Biochemist: This site mixes acidic and basic side chains with small nonpolar patches, so a binder must pair charges and cover greasy surface without stranding polar groups. The target is a Corynebacterium XRE family transcriptional regulator: MMDTISAPRFRVRPGVLDHIMRTRRLQTEEQLAAALGTNVDRLGDMRAGAPVTARMALHIATLQGDGDFIAGYCEPIAA

The starting antibody Fv is: VH: QVQLKESGPGLVAPSQSLSITCTVSGFSLTSAAVHWVRQPPGKGLEWLGVIYTFNITLYNSALMSRVSISKDNSKSQVFLKMKSLQTDDTAMYYCARQGRPTSTGGSGMDYWGQGTSVTVSS VL: QAVVTQESALTTSPGETVTLTCRSSTGTVGRYHIVNWVQEKPDHLFTGLIGGTSNRVPGVPARFSGSLIGDKAALTITGAQTEDEAIYFCALLSTSSWVFGGGTKLTVL

Predicted starting complex, target first:
């Protein structure tokens, strides 16, 4: 029953998601999840350090107004 | 009322495998992650790994070749498997819930099971 | 791998304020860390106290507070009580794993 994505993994740095909420004027976890194209359960996992895909990491950097994927938003973790 | 309870074999011979089951109640495994942590006798805590709501796992890098975590959401059970046990794997083994984090707080290893003792001895 | 350091033991008296600290070998414990505090009472009874640096787990007495002080995370007990005698662990999320400190044995006499 395991769906695995065999791609580089990242972890969202603490505080980044809350910063997105502030700069995008998002008020709820549901609104943030929608902006990220995910659901609130997976958002909670991300806040707790769950790995994200390179595609999600890029999306987060893009929402920060910086389309360059850099370590300032997400930290690479061993694949 | 959130509860977690570990159940394991108690005694394991060296080189054998360990299986421990964490049975949870008062919350759904679809909405909270679960950690595994152990405490060798007279020593501190060692994190083993976590399984998240969407089945992604992370493991302690020092142990990741020997540790596997899985779950069955419908049975409210999380499983720890560990292979190639040696005497220094003797410990109390715990499961702990990851409190649901939001922008307003609510995170951390908030509820713990009572632990199950595992002794590795010939 | 990061090493997380705590005081090995502290002694306080009922009614006193005591502060436990948590330091990382990799540098300042700051807003970019997820910090948890966990209490172990005798017979392996573990409960979470603080998550996300300063957020009390529901049901934890208000005398427990989490903060950052200087380059460290801190757990402060304001008005310690005899039942607070316990071992207190901090845990930090590093790059790939949670790392526990060695624990602080708090004695309340």
């Amino acid at each position: 029953m395991m769906d695995t994505i065999s791609a580089p993994r990242f972890r969202v740095r603490p505080g980044v998601l809350d910063h997105i909420m502030r700069t995008r004027r998002l008020q709820t976890e549901e609104q943030l999840a929608a902006a990220l194209g995910t659901n609130v359960d997976r958002l909670g996992d991300m806040r707790a350090g769950a790995p994200v895909t390179a595609r999600m990491a890029l999306h987060i950097a893009t929402l920060q107004g910086d389309g360059d994927f850099i370590a300032g938003y997400c930290e690479p973790i061993a694949a | 009322q959130v509860q977690l309870k570990e159940s394991g074999p108690g005694l394991v011979a060296p080189s054998q495998s360990l299986s421990i089951t964490c049975t949870v109640s008062g919350f759904s495994l679809t909405s909270a992650a679960v950690h595994w942590v152990r405490q060798p006798p007279g020593k501190g805590l060692e994190w083993l790994g976590v399984i998240y709501t969407f089945n992604i796992t992370l493991y302690n890098s020092a142990l990741m070749s020997r540790v596997s975590i899985s779950k069955d959401n419908s049975k409210s059970q999380v499983f720890l498997k560990m292979k190639s046990l040696q005497t220094d794997d003797t410990a109390m083994y715990y499961c702990a819930r990851q409190g649901r984090p939001t922008s307003t707080g609510g995170s951390g290893m908030d509820y713990w099971g009572q632990g199950t003792s595992v002794t590795v001895s010939s | 791998q990061a090493v997380v350091t705590q005081e090995s033991a502290l002694t306080t008296s009922p009614g006193e304020t005591v502060t436990l600290t948590c330091r990382s070998s990799t540098g300042t414990v700051g807003r970019y860390h997820i910090v948890n505090w966990v209490q172990e009472k005798p017979d392996h009874l573990f409960t979470g106290l603080i998550g996300g640096t300063s957020n009390r787990v529901p049901g934890v007495p208000a005398r427990f507070s989490g903060s950052l002080i200087g380059d460290k995370a801190a757990l402060t007990i304001t008005g310690a009580q005899t039942e607070d005698e316990a071992i207190y662990f901090c845990a930090l999320l590093s790059t790939s794993s949670w790392v526990f400190g060695g624990g602080t044995k708090l004695t309340v006499l």

Structural biologist: Every structure and binding change here is computed, not observed. Numbering runs sequentially along each chain. Binder residues are marked VH or VL, and unmarked residues are the target's. Each design is compared with the template, the best one so far.

Biochemist: Is VH p.Ser31Gly a stronger binder, a weaker one, or no change?

Structural biologist: A weaker binder, by prediction. In CDR-H1, serine only grazes Asp41, and glycine makes no lasting contact. So small a loss explains little, though glycine may loosen the loop.

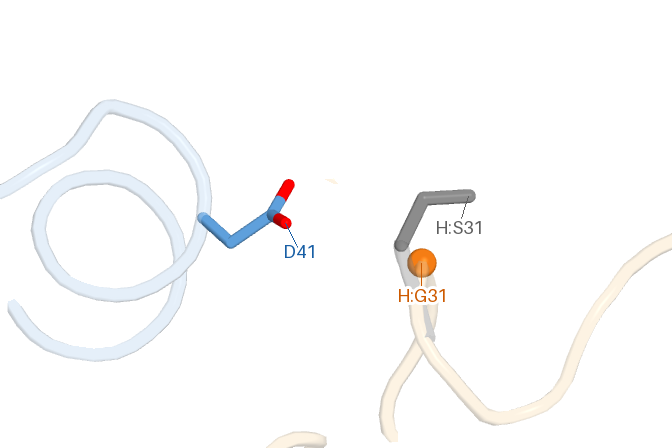
VH p.Ser31Gly near Asp41, with the old side chain gray, the new orange and target residues blue. In every panel, a dashed line is a polar contact in that particular model; the text counts only contacts that most of the models share.

Biochemist: What does VH p.Phe54Leu/p.Pro101Gly do to complex formation?

Structural biologist: It is predicted to be disfavoured. In CDR-H2, leucine keeps the ring's contact with Arg42 but loses Asp45 and Ala50. In CDR-H3, glycine gives up proline's packing on Gly44, Arg47 and Ala48. That loop's contacts shift toward Arg47 and Pro14, and VH Ser103 leaves Met21 and Glu29. Either mutation could be responsible.

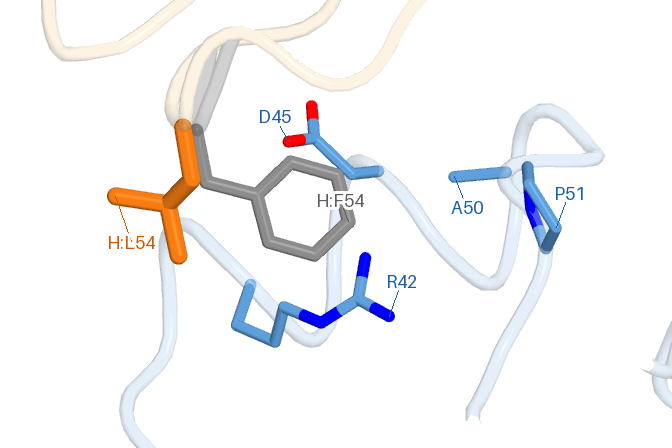
VH p.Phe54Leu with Arg42, Asp45 and Ala50.

Biochemist: Will VH p.Tyr52Phe/VL p.Tyr32Phe engage the target more strongly?

Structural biologist: No, about as strongly in the model. VH Phe52 still covers Asp45, Ala48 and Ala50, without tyrosine's hydrogen bonds to the alanine backbones, suggesting the ring matters more than the hydroxyl. Either ring at VL 32 merely brushes Pro14.

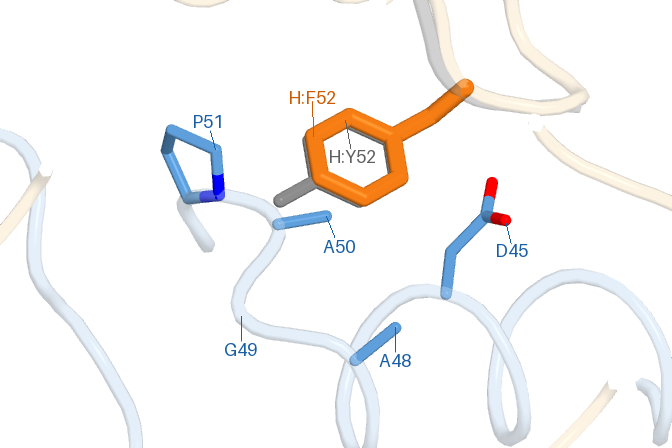
VH p.Tyr52Phe with Asp45, Ala48 and Ala50.

Biochemist: Does VH p.Thr53Ala improve affinity?

Structural biologist: No, predicted affinity is far poorer. Threonine packs against Asp45 and hydrogen-bonds to it through both backbone and side chain. Alanine keeps only the backbone bond, probably leaving the carboxylate short of a partner.

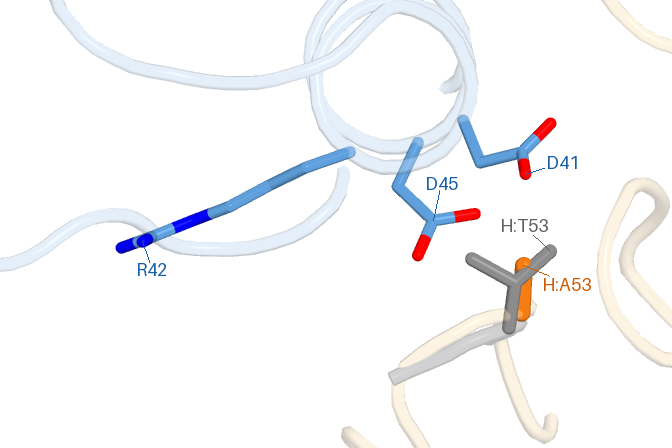
VH p.Thr53Ala beside Asp45.

Biochemist: Is VH p.Thr53Tyr/p.Ser103Tyr better, worse or the same?

Structural biologist: Far worse, computationally. The original small hydroxyl residues bond to Asp45 and Glu29, respectively. Two bulky rings may not fit, but the model finds no reliable pose to show it.

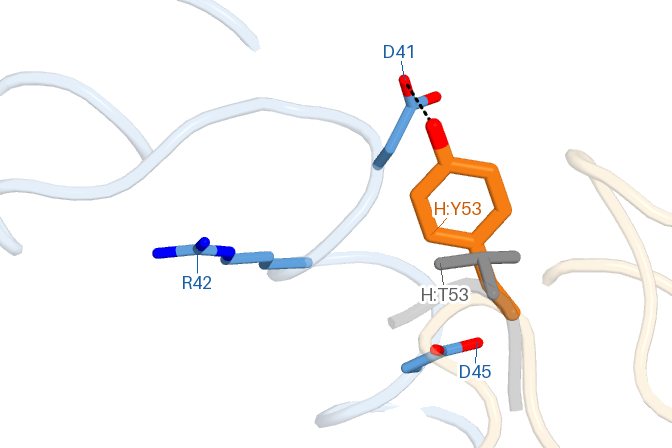
VH p.Thr53Tyr with Asp41, Arg42 and Asp45.

Biochemist: Where does VL p.Tyr32Glu fall: stronger, weaker or unchanged?

Structural biologist: Stronger, the prediction says, and it becomes the template. A CDR-L1 tyrosine that hardly reaches Pro14 gives way to a glutamate forming a salt bridge with Arg13. That pairing apparently outweighs repulsion from nearby Glu75.

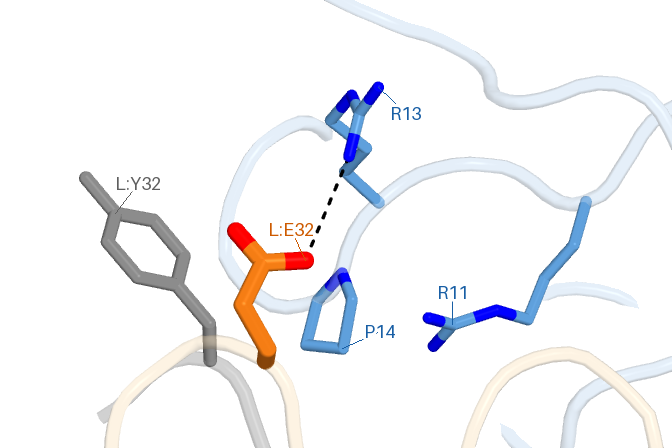
VL p.Tyr32Glu with Arg11, Arg13 and Pro14.

Biochemist: How does VH p.Tyr52Leu affect complex formation?

Structural biologist: It is predicted to be heavily disfavoured. No trustworthy pose emerges, but leucine plausibly lacks the broad, flat face that tyrosine lays over Asp45, Ala48 and Ala50.

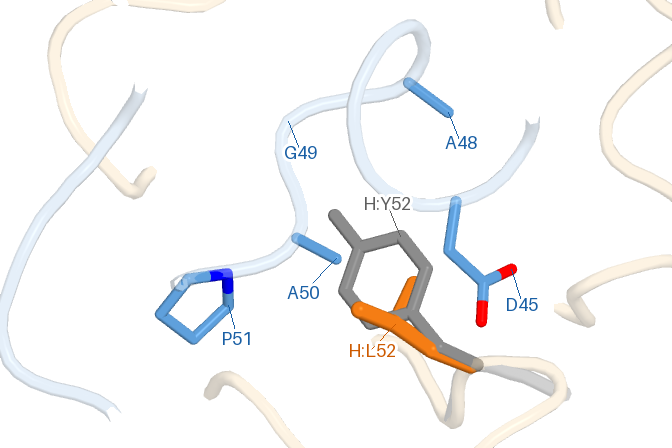
VH p.Tyr52Leu laid onto the template's pose, with Asp45, Ala48 and Ala50.

Biochemist: Will VH p.Ser103Gly tighten the grip?

Structural biologist: No, the modelled grip is similar. Serine's packing on Met21 and backbone bond to Glu29 disappear. Glycine's backbone bonds to Arg47 instead, and VH Thr104 settles against Asp18, which may compensate.

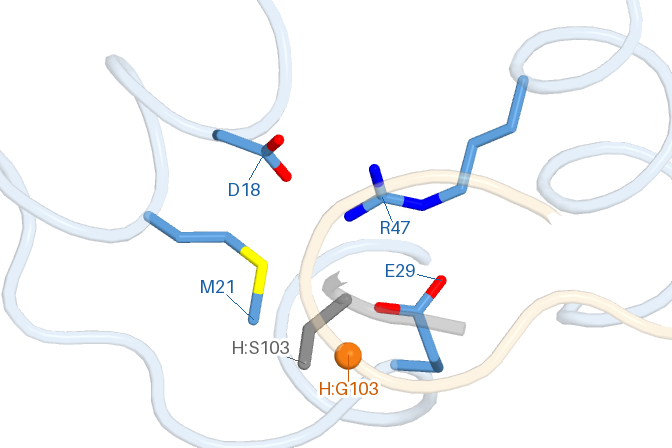
VH p.Ser103Gly with Asp18, Met21, Glu29 and Arg47.

Biochemist: Does VH p.Phe54Ile beat the template's affinity?

Structural biologist: No, computed affinity is about equal. In this template phenylalanine rests on Asp41 and Arg42, and isoleucine retains Arg42. An aromatic ring seems optional here.

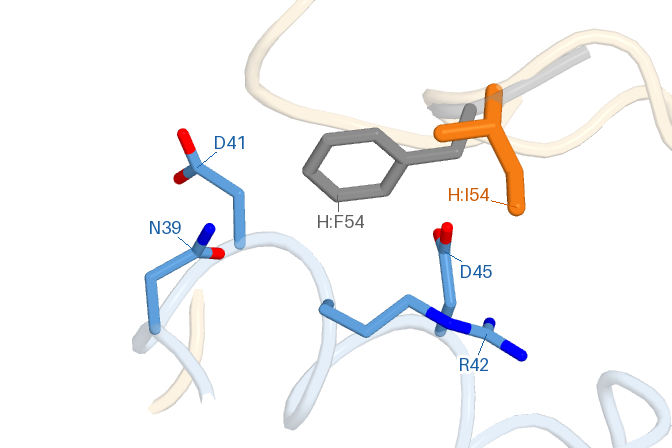
VH p.Phe54Ile with Asp41 and Arg42.

Biochemist: Better, worse or the same for VH p.Ser31Arg/VL p.Thr95Ile?

Structural biologist: Worse, as modelled. Arginine, like serine, only skims Asp41 and forms no salt bridge. In CDR-L3, isoleucine preserves threonine's backbone bond to Arg11. These contacts don't explain the decline.

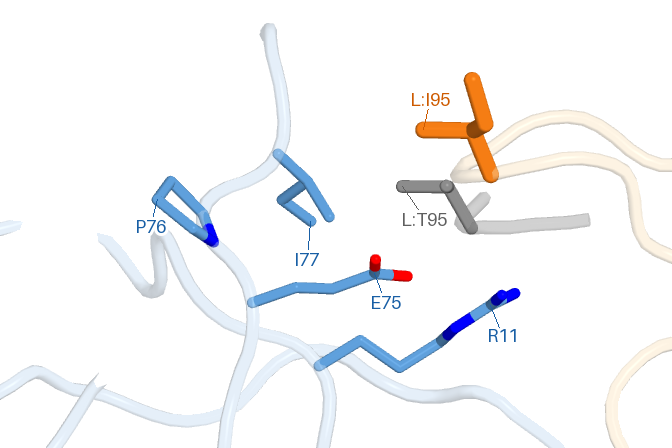
VL p.Thr95Ile with Arg11, Glu75 and Ile77.

Biochemist: How would you class VH p.Ser103Gly/VL p.Thr95Val?

Structural biologist: No predicted change. Glycine again releases Met21 and Glu29, while VH Thr104 hydrogen-bonds to Asp18. Valine, shaped like threonine, keeps the backbone bond to Arg11 and adds packing on Glu75 and Ile77 without evident benefit.

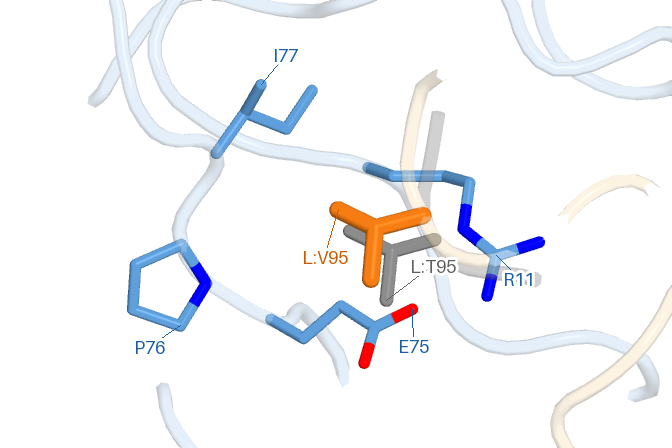
VL p.Thr95Val with Arg11, Glu75 and Ile77.

Biochemist: Does VH p.Thr53Asn favour or disfavour the complex?

Structural biologist: The model strongly disfavours it. Asparagine is polar, yet like alanine it retains only the backbone bond to Asp45. A new backbone bond from VH Thr57 to Arg9 doesn't rescue it. Threonine's exact geometry appears to matter.

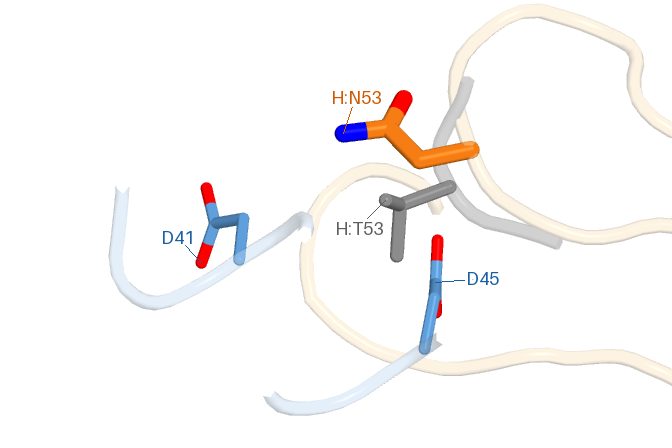
VH p.Thr53Asn with Asp41 and Asp45.

Biochemist: Will VH p.Phe54Met/p.Thr102Leu hold the target more firmly?

Structural biologist: No, less firmly by prediction. Methionine keeps Arg42, loses Asp41 and gains a backbone bond to Asp45. Leucine loses threonine's faint contacts with Glu29 and Arg47, while VH Thr104 bonds to Asp18. Neither mutation is clearly the cause.

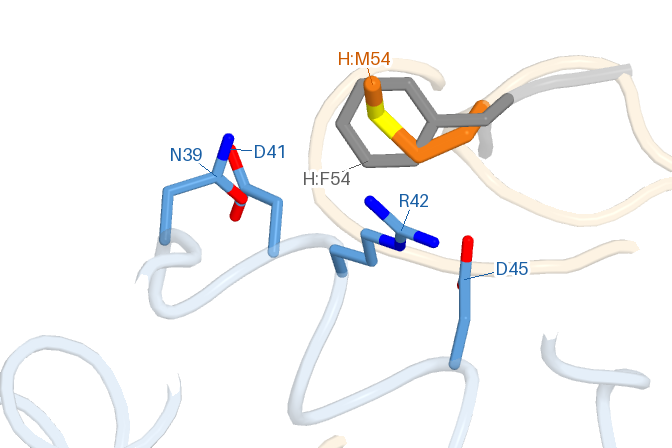
VH p.Phe54Met with Asp41, Arg42 and Asp45.

Biochemist: Is affinity higher with VH p.Leu58Tyr?

Structural biologist: No, it is expected to be much lower. Tyrosine keeps leucine's contact with Pro51 and reaches Ile77, and VL Leu93 meets Arg11, but VH Tyr52 loses Ala48. The added bulk may disturb that neighbouring ring's seating.

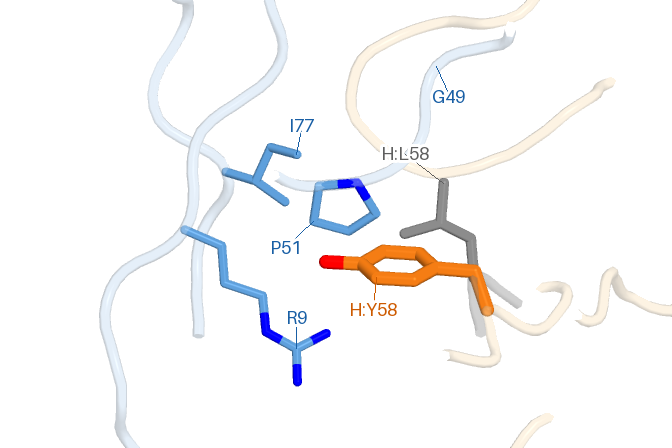
VH p.Leu58Tyr with Pro51 and Ile77.

Biochemist: How does VH p.Pro101Arg/p.Thr102Lys compare with the template?

Structural biologist: Much worse in the prediction. Lysine trades marginal contacts for a salt bridge with Asp18, but arginine abandons proline's seat on Gly44, Arg47 and Ala48 and scarcely reaches Glu30. The lost packing and rigidity may outweigh the charge pair.

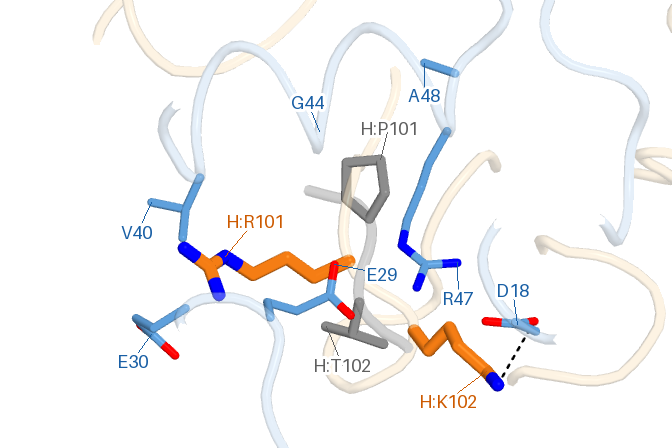
VH p.Pro101Arg/p.Thr102Lys with Asp18, Glu30, Gly44, Arg47 and Ala48.

Biochemist: Stronger, weaker or unchanged for VH p.Tyr52Thr/VL p.Glu32Asp?

Structural biologist: Predicted to be far weaker, with no dependable pose. Threonine removes the ring over Ala48 and Ala50, and aspartate shortens the acid that reaches Arg13. The leucine result at VH 52 suggests ring loss could suffice, but the effects aren't separated.

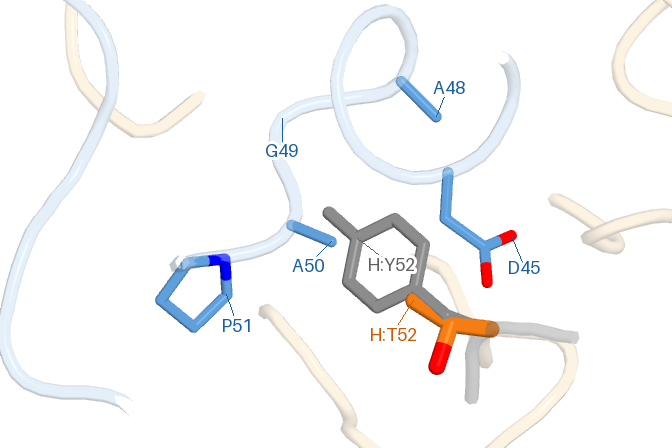
VH p.Tyr52Thr with Asp45, Ala48 and Ala50.

Biochemist: What happens to complex formation with VH p.Gln98Asp/p.Ser103Leu?

Structural biologist: It is sharply disfavoured in the model. Aspartate nearly loses glutamine's contact with Ala48 and puts a charge near that nonpolar residue. Leucine keeps Met21 but loses the backbone bond to Glu29. Glycine tolerates that loss, so bulk or the new charge seems likelier to blame.

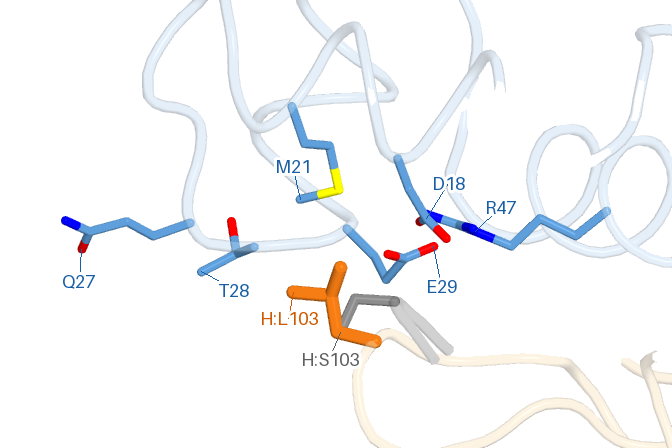
VH p.Ser103Leu with Met21 and Glu29.

Biochemist: Will VH p.Tyr52Trp/VL p.Arg31Ala engage the target more strongly?

Structural biologist: Yes, more strongly by prediction, and both mutations are kept. Tryptophan forfeits tyrosine's hydrogen bonds but extends its packing from Asp45, Ala48 and Ala50 to Gly49 and Pro51. Alanine, like arginine, only brushes Pro14. Wider coverage is a plausible cause, though removing a positive charge could also help on the side facing Arg11 and Arg13.

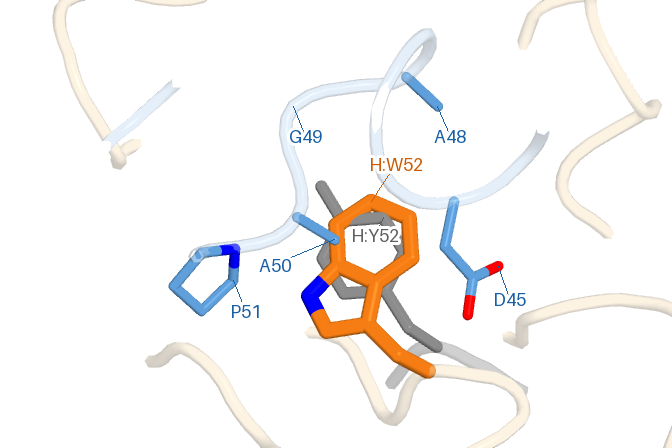
VH p.Tyr52Trp with Asp45, Ala48, Gly49, Ala50 and Pro51.

Biochemist: Which design is best overall?

Structural biologist: That one, combining VH p.Tyr52Trp with VL p.Arg31Ala/p.Tyr32Glu. Its interface is confidently modelled, and it is predicted to bind better than the start: VH: QVQLKESGPGLVAPSQSLSITCTVSGFSLTSAAVHWVRQPPGKGLEWLGVIWTFNITLYNSALMSRVSISKDNSKSQVFLKMKSLQTDDTAMYYCARQGRPTSTGGSGMDYWGQGTSVTVSS VL: QAVVTQESALTTSPGETVTLTCRSSTGTVGAEHIVNWVQEKPDHLFTGLIGGTSNRVPGVPARFSGSLIGDKAALTITGAQTEDEAIYFCALLSTSSWVFGGGTKLTVL

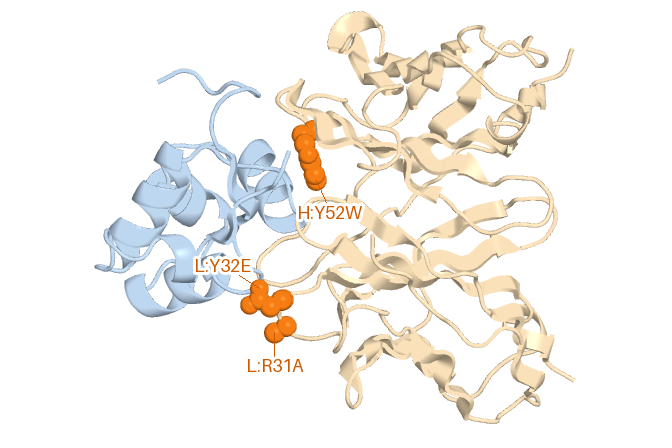
The final complex, target pale blue and binder pale orange, with side chains differing from the start as orange spheres.

Biochemist: So what does this target want?

Structural biologist: The predictions favour an aromatic ring at VH 52 over Ala48 through Pro51, threonine at VH 53 against Asp45, and glutamate at VL 32 for Arg13. They support keeping VH Leu58 on Pro51 and VH Pro101 on Gly44, Arg47 and Ala48, although the proline is never changed alone. VH Arg100 pairs with Asp41, but its importance is untested.

There is some latitude: phenylalanine or isoleucine at VH 54, serine or glycine at VH 103, and apparently threonine or valine at VL 95, whose backbone holds Arg11. The predictions argue against losing the VH 52 ring, replacing VH Thr53, putting tyrosine at VH 58 or glycine at VH 31, and gaining a salt bridge at the expense of close packing.